Substitutions in a minibinder against a MerR family regulator

The target is a MerR family DNA-binding transcriptional regulator from Gammaproteobacteria, possibly a single domain of it.

Target sequence: MADHSEFNIGELAREFGVTTRTIRHYEEIGLLQPMRRGQARIYSPADRTRLKLILRGKRLGFSLDESRAIVDLYDPARGNKEQLQALLARIQQQRDKLNAQLTDIKQMLSSLDDAEESCRKALKKARKQEKKQTKTQANKKGKT

Starting minibinder: SMTLAEILRELEKLLPKLKKNKMDELYAQAAALYKEVEAGEREGASEETARELRYRFQDIVDEAHNRNKHFFDPSQ

This is the structural model for those sequences.
Amino acid sequence: MADHSEFNIGELAREFGVTTRTIRHYEEIGLLQPMRRGQARIYSPADRTRLKLILRGKRLGFSLDESRAIVDLYDPARGNKEQLQALLARIQQQRDKLNAQLTDIKQMLSSLDDAEESCRKALKKARKQEKKQTKTQANKKGKT
Amino acid sequence: SMTLAEILRELEKLLPKLKKNKMDELYAQAAALYKEVEAGEREGASEETARELRYRFQDIVDEAHNRNKHFFDPSQ
Repeated sequence: MADHSEFNIGELAREFGVTTRTIRHYEEIGLLQPMRRGQARIYSPADRTRLKLILRGKRLGFSLDESRAIVDLYDPARGNKEQLQALLARIQQQRDKLNAQLTDIKQMLSSLDDAEESCRKALKKARKQEKKQTKTQANKKGKT
Repeated sequence: SMTLAEILRELEKLLPKLKKNKMDELYAQAAALYKEVEAGEREGASEETARELRYRFQDIVDEAHNRNKHFFDPSQ
């Protein structure tokens, strides 16, 4: 359907669901280096792969510097072994971070449960004290 | 990065091609941009203003290429 040897920026923006300004930003910071034909940006299949990897890193919560490090290891001639190893290591680091955050969230939810229980007990006690106080006040008024 | 003078030169080339390709809205955007870049060069635009003018130029280029894949092919 599209010419697989070249892509324009609009084609890549549509394919990956991003704006052309986002793709141009990646060029500005050195993550992409498309060819130029006049003022037009021409992206190769390798450029498309680099963009795909950048966006995957973003979805996984990597910083742009972390994504740059992984993208710079692109070496298909050697099966991308070093890149895949770096990616696996970063995925594990991100998983550990997210699990620690999940633990913190679970602890916070438990603390809310404890606070709610304490509040309900205190409210129940306060209602009993009000009933006892109204009963005592009615008894006082009844004595002459 | 392109200077404002370079952007003016490129817009001078782009405007007739946009008209020939009947991209009326984009032509209007390019014409408006030309006037703003011209004023910015004459008056000494701030770096922030110059950056925004370059982004708008790049947007027009990208859209022209998106609408016609051959827009920037050599015309011979």

All structures and effects on binding described here come from computation, and none has been measured.

(1) Changing binder glutamine 58 to tyrosine and lysine 69 to proline is predicted to be advantageous. Like the glutamine, Tyr58 lies against target Arg24 and hydrogen-bonds to it, now through a backbone bond, and it also hydrogen-bonds to target Gln39. Pro69, in a loop, gives up a salt bridge to target Glu11, while binder Asp62 loses its bridge to target Arg41. The ring's longer reach may outweigh these losses, although neither substitution is tested alone. This mutant becomes the working design.

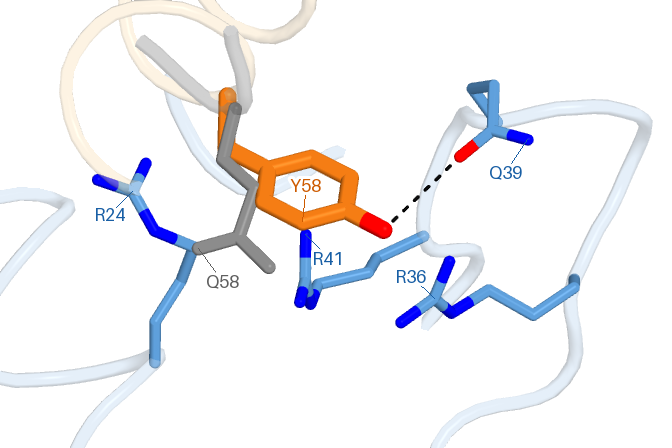
Glutamine 58 to tyrosine near target Arg24, Arg36, Gln39 and Arg41, with the old side chain gray, the new one orange and target residues blue. Dashes in these pictures mark polar contacts in a single prediction; the text counts only contacts that most of the models share.

(2) With valine 61 to threonine and phenylalanine 72 to histidine, predicted affinity falls sharply. In the working design, binder Val61 rests against target Gln39 and Phe72 against target Ala40, but the mutant cannot be placed reliably on the target. Making both side chains more polar may weaken a nonpolar contact surface.

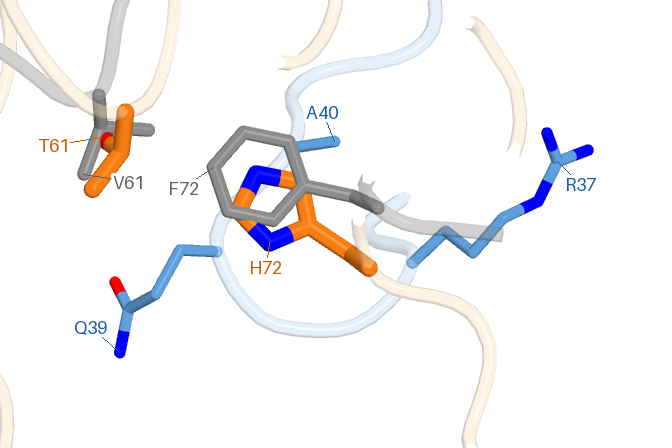
Phenylalanine 72 to histidine and valine 61 to threonine near target Arg37, Gln39 and Ala40.

(3) Glutamate 10 to tyrosine, combined with valine 61 to aspartate, is predicted to be severely damaging. Both original residues touch target Gln39, and no dependable complex emerges without them. A charge at position 61 could be costly to bury, though the bulky Tyr10 could equally be responsible.

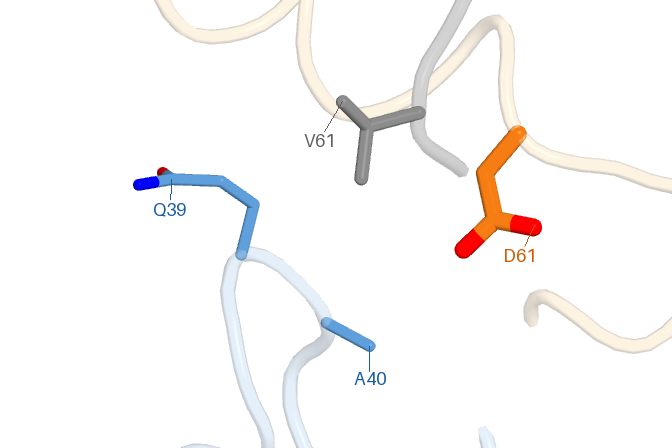
Valine 61 to aspartate near target Gln39 and Ala40, with the mutant laid onto the earlier design's pose.

(4) Predicted affinity rises with asparagine 66 to aspartate and histidine 70 to lysine. The hydrogen bond from binder Asn66 to target Arg14 becomes a salt bridge, adding charge attraction with almost no change in shape. Position 70 has no lasting target contact as either residue, so Asp66 is the likelier contributor. Both substitutions enter the working design.

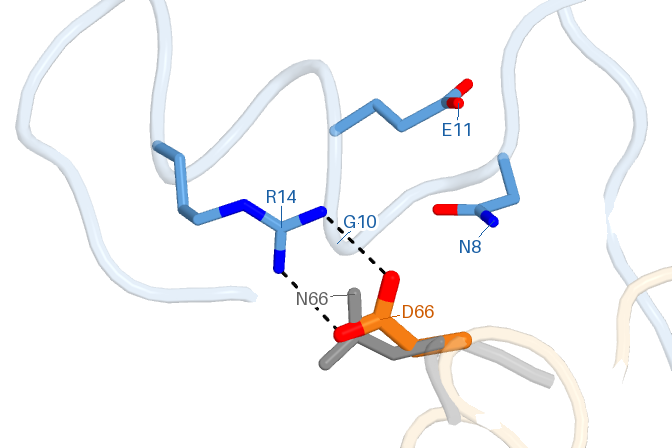
Asparagine 66 to aspartate near target Asn8, Gly10, Glu11 and Arg14.

(5) The mutant carrying tyrosine 55 to leucine and histidine 65 to phenylalanine shows a steep fall in predicted affinity. Binder Leu55 keeps the tyrosine's contacts with target Arg21 and Arg24. Phe65 still meets target Asn8 and Ala40 and adds Ile42, and the bridge from binder Asp62 to target Arg41 returns. These contacts do not explain the loss.

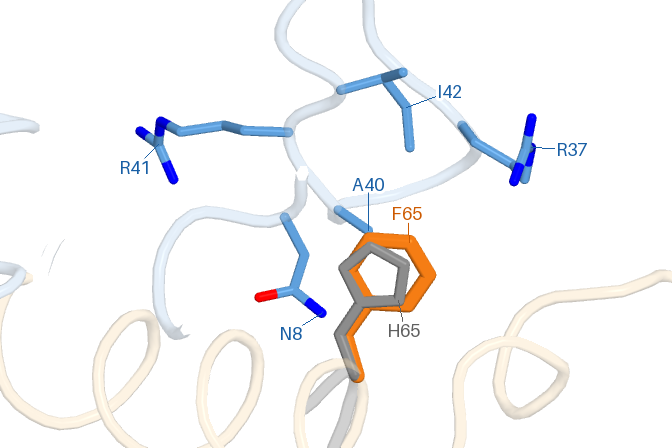
Histidine 65 to phenylalanine near target Asn8, Arg37, Ala40, Arg41 and Ile42.

(6) On its own, tyrosine 55 to aspartate is predicted to be advantageous. Binder Asp55 preserves the packing against target Arg21 and the backbone hydrogen bond to Arg24, and adds a salt bridge to Arg24. An acid appears well suited to these two positive side chains, even though binder Tyr58 loses its hydrogen bond to target Gln39. Asp55 is carried forward.

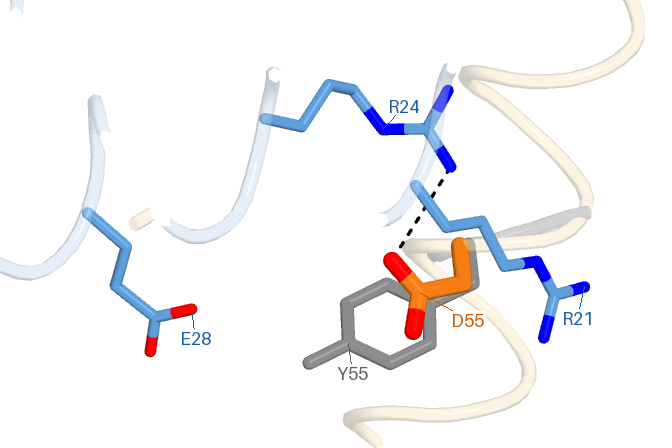
Tyrosine 55 to aspartate near target Arg21, Arg24 and Glu28.

(7) Glutamate 41 to aspartate together with aspartate 55 to leucine lowers predicted affinity. Binder position 41 stays out of steady contact with the target. Leu55 retains the packing and backbone bond but cannot form a salt bridge with target Arg24, and the bridge from binder Glu52 to target Arg21 also disappears. Weaker charge pairing is the probable cause.

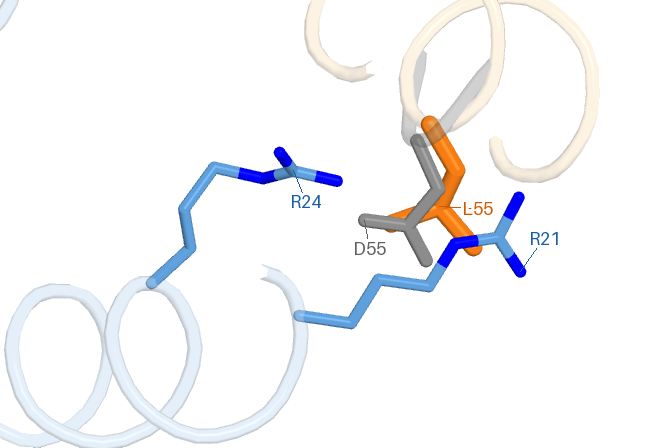
Aspartate 55 to leucine near target Arg21 and Arg24.

(8) Changing glutamate 52 to alanine and phenylalanine 72 to leucine is predicted to be damaging. Ala52 forfeits the salt bridge to target Arg21, and Leu72 touches only target Ala40, whereas the larger ring also covered Gln39. Either loss could matter, and the contacts that binder Tyr58 gains with Gln39 apparently fail to compensate.

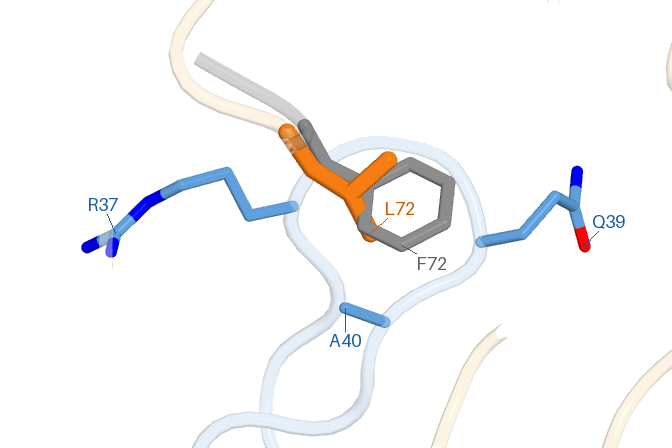
Phenylalanine 72 to leucine near target Arg37, Gln39 and Ala40.

(9) When glutamate 10 to methionine accompanies phenylalanine 57 to methionine, predicted affinity falls a long way. Binder Glu10 and Phe57, on separate helices, both lie against target Gln39, and the mutant has no trustworthy bound arrangement. Flexible methionines may cradle that glutamine less well or disturb the binder's own packing.

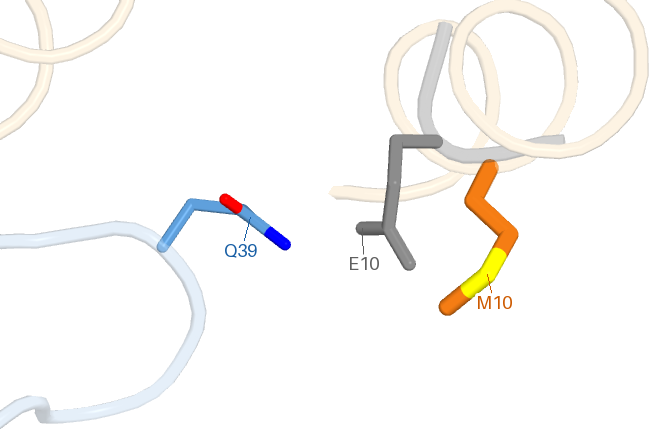
Glutamate 10 to methionine near target Gln39, with the mutant laid onto the earlier design's pose.

(10) Tyrosine 58 to serine with valine 61 to isoleucine is predicted to be tolerated, with essentially no change. Ser58 still touches target Arg24, Ile61 still touches target Gln39, and binder Asp62 regains its bridge to target Arg41. The ring at 58 thus seems dispensable in this combination, and isoleucine preserves valine's branched, nonpolar character. The working design stays as it was.

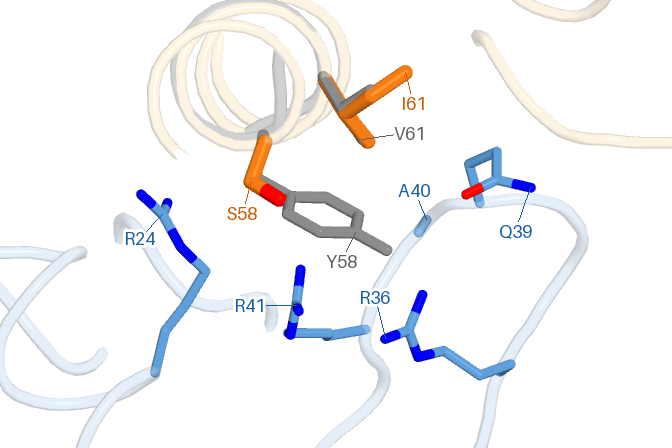
Tyrosine 58 to serine and valine 61 to isoleucine near target Arg24, Arg36, Gln39, Ala40 and Arg41.

(11) Arginine 56 to lysine leaves predicted affinity about level. Both side chains are positive and only graze target Arg21, so little is exchanged. A hydrogen bond from binder Tyr58 to target Gln39 and a salt bridge from binder Asp73 to target Arg37 appear without evident benefit, and the substitution is not kept.

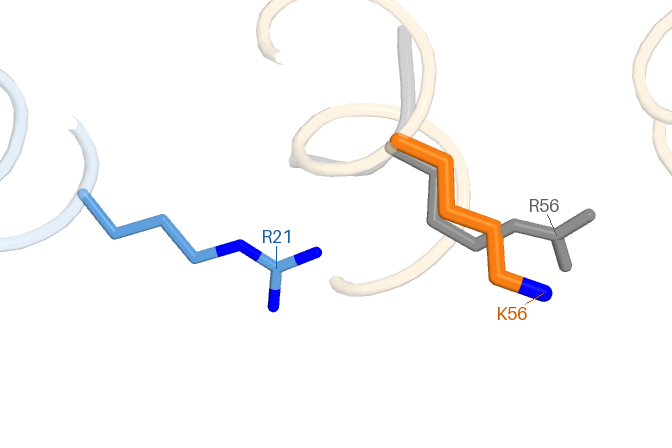
Arginine 56 to lysine near target Arg21.

(12) Pairing aspartate 55 to leucine with aspartate 66 to glutamate is predicted to be highly damaging. Leu55 loses both the salt bridge and the backbone bond to target Arg24, and binder Glu52 again parts from target Arg21. Glu66 keeps the bridge to target Arg14 and packs against that residue and Gly10. The visible losses point to Leu55, but the fall exceeds that of mutant 7, so the longer acid may also fit poorly.

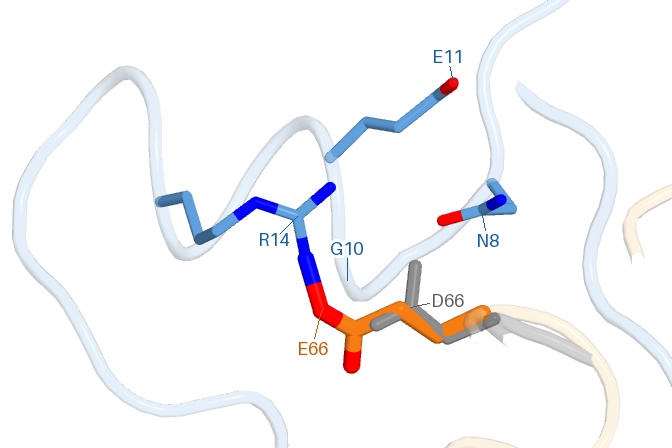
Aspartate 66 to glutamate near target Asn8, Gly10, Glu11 and Arg14.

(13) A large fall in predicted affinity follows aspartate 55 to arginine with histidine 65 to phenylalanine. The bound position becomes uncertain. Arg55 would replace a salt bridge with a positive charge facing target Arg21 and Arg24, making repulsion plausible. Phe65, which replaces a histidine contacting target Asn8 and Ala40, was also in mutant 5 and may share the blame.

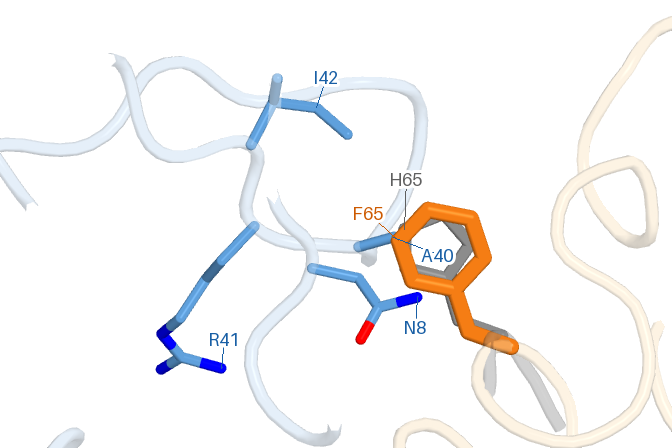
Histidine 65 to phenylalanine near target Asn8, Ala40, Arg41 and Ile42.

(14) Arginine 56 to lysine plus aspartate 59 to proline is predicted to be severely damaging. No convincing complex is obtained, and since Lys56 alone was tolerated, the proline is the likely cause. It removes the acid that bridged both target Arg21 and Arg24, and probably distorts the binder's third helix, which carries most of the interface.

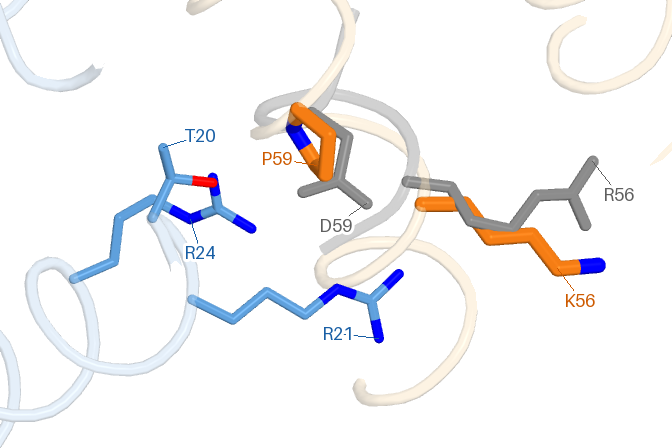
Aspartate 59 to proline and arginine 56 to lysine near target Thr20, Arg21 and Arg24, with the mutant laid onto the earlier design's pose.

(15) Predicted affinity falls markedly with glutamate 10 to isoleucine and arginine 51 to glutamate. Binder Arg51 formed a salt bridge with target Glu28, whereas Glu51 sets two negative charges close together. Ile10 still touches target Gln39, but binder Phe57 no longer does. The charge reversal is the most direct explanation, although Ile10 may contribute.

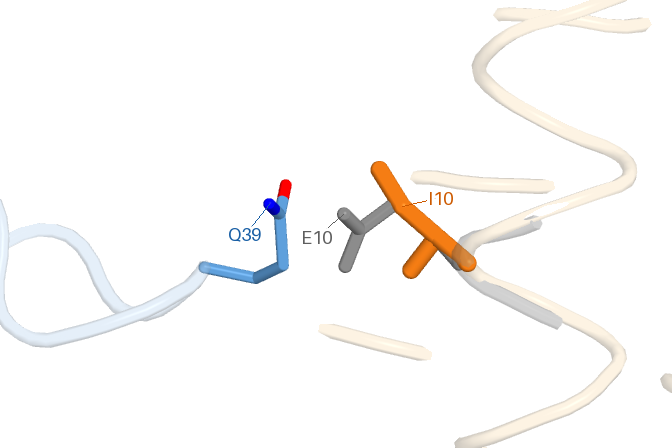
Glutamate 10 to isoleucine near target Gln39.

(16) The single substitution of aspartate 66 to alanine is predicted to be damaging. The salt bridge to target Arg14 vanishes, as do the contacts of binder Glu10 with target Gln39 and binder His65 with target Asn8. This isolates the value of Asp66 and suggests that it helps seat the wider interface.

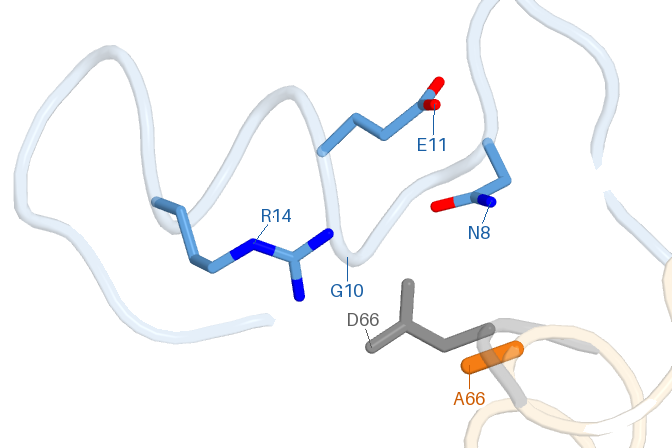
Aspartate 66 to alanine near target Asn8, Gly10, Glu11 and Arg14.

(17) With valine 61 to leucine and aspartate 73 to isoleucine, predicted affinity falls. Leu61 still meets target Gln39. Ile73, replacing an aspartate that merely brushed target Arg37, packs against Gln39 and forms a hydrogen bond with it between backbones. However, binder Glu10 and Phe57 both lose touch with that glutamine, so the new contacts may displace more useful ones.

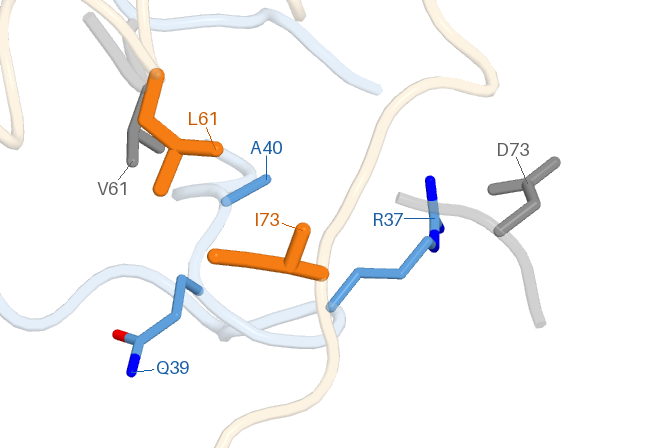
Valine 61 to leucine and aspartate 73 to isoleucine near target Arg37, Gln39 and Ala40.

The best design overall is mutant 6, which carries Asp55, Tyr58, Asp66, Pro69 and Lys70. Its interface is modelled with confidence, and its predicted affinity is far above that of the starting design.

Final sequence: SMTLAEILRELEKLLPKLKKNKMDELYAQAAALYKEVEAGEREGASEETARELRDRFYDIVDEAHDRNPKFFDPSQ

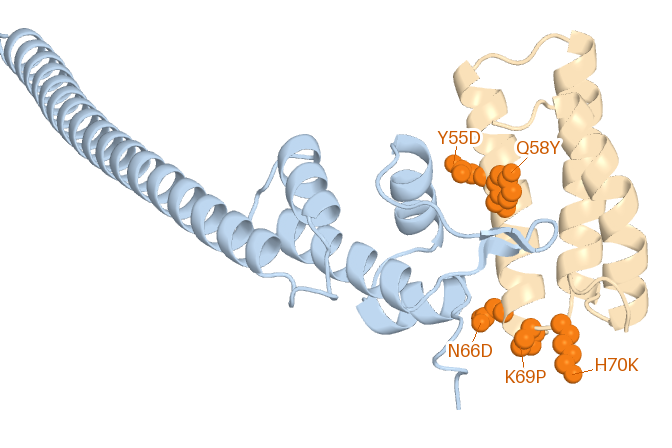
The whole final complex, with the target pale blue, the binder pale orange and side chains that differ from the start as orange spheres.

The predictions favor a binder whose third helix answers the target's charges. Acids at binder positions 52, 55 and 59 meet target Arg21 and Arg24, Asp62 also pairs with Arg24 while touching Ile9, and Asp66 pairs with Arg14. Target Glu28 calls for the opposite charge, supplied by binder Arg51. The evidence is firmest for aspartate at 55 and 66, each tested by a single substitution.

Around target Asn8, Gln39 and Ala40, the predictions favor retaining binder Glu10, Phe57, His65 and Phe72, with a branched, nonpolar valine or isoleucine at 61, although these preferences rest on paired substitutions. Positions 56 and 58 allow some latitude. The changes to avoid are removing the acids that face target arginines, placing like charges together, putting proline within the third helix, making position 61 polar, and adding contacts to Gln39 at the expense of those already there.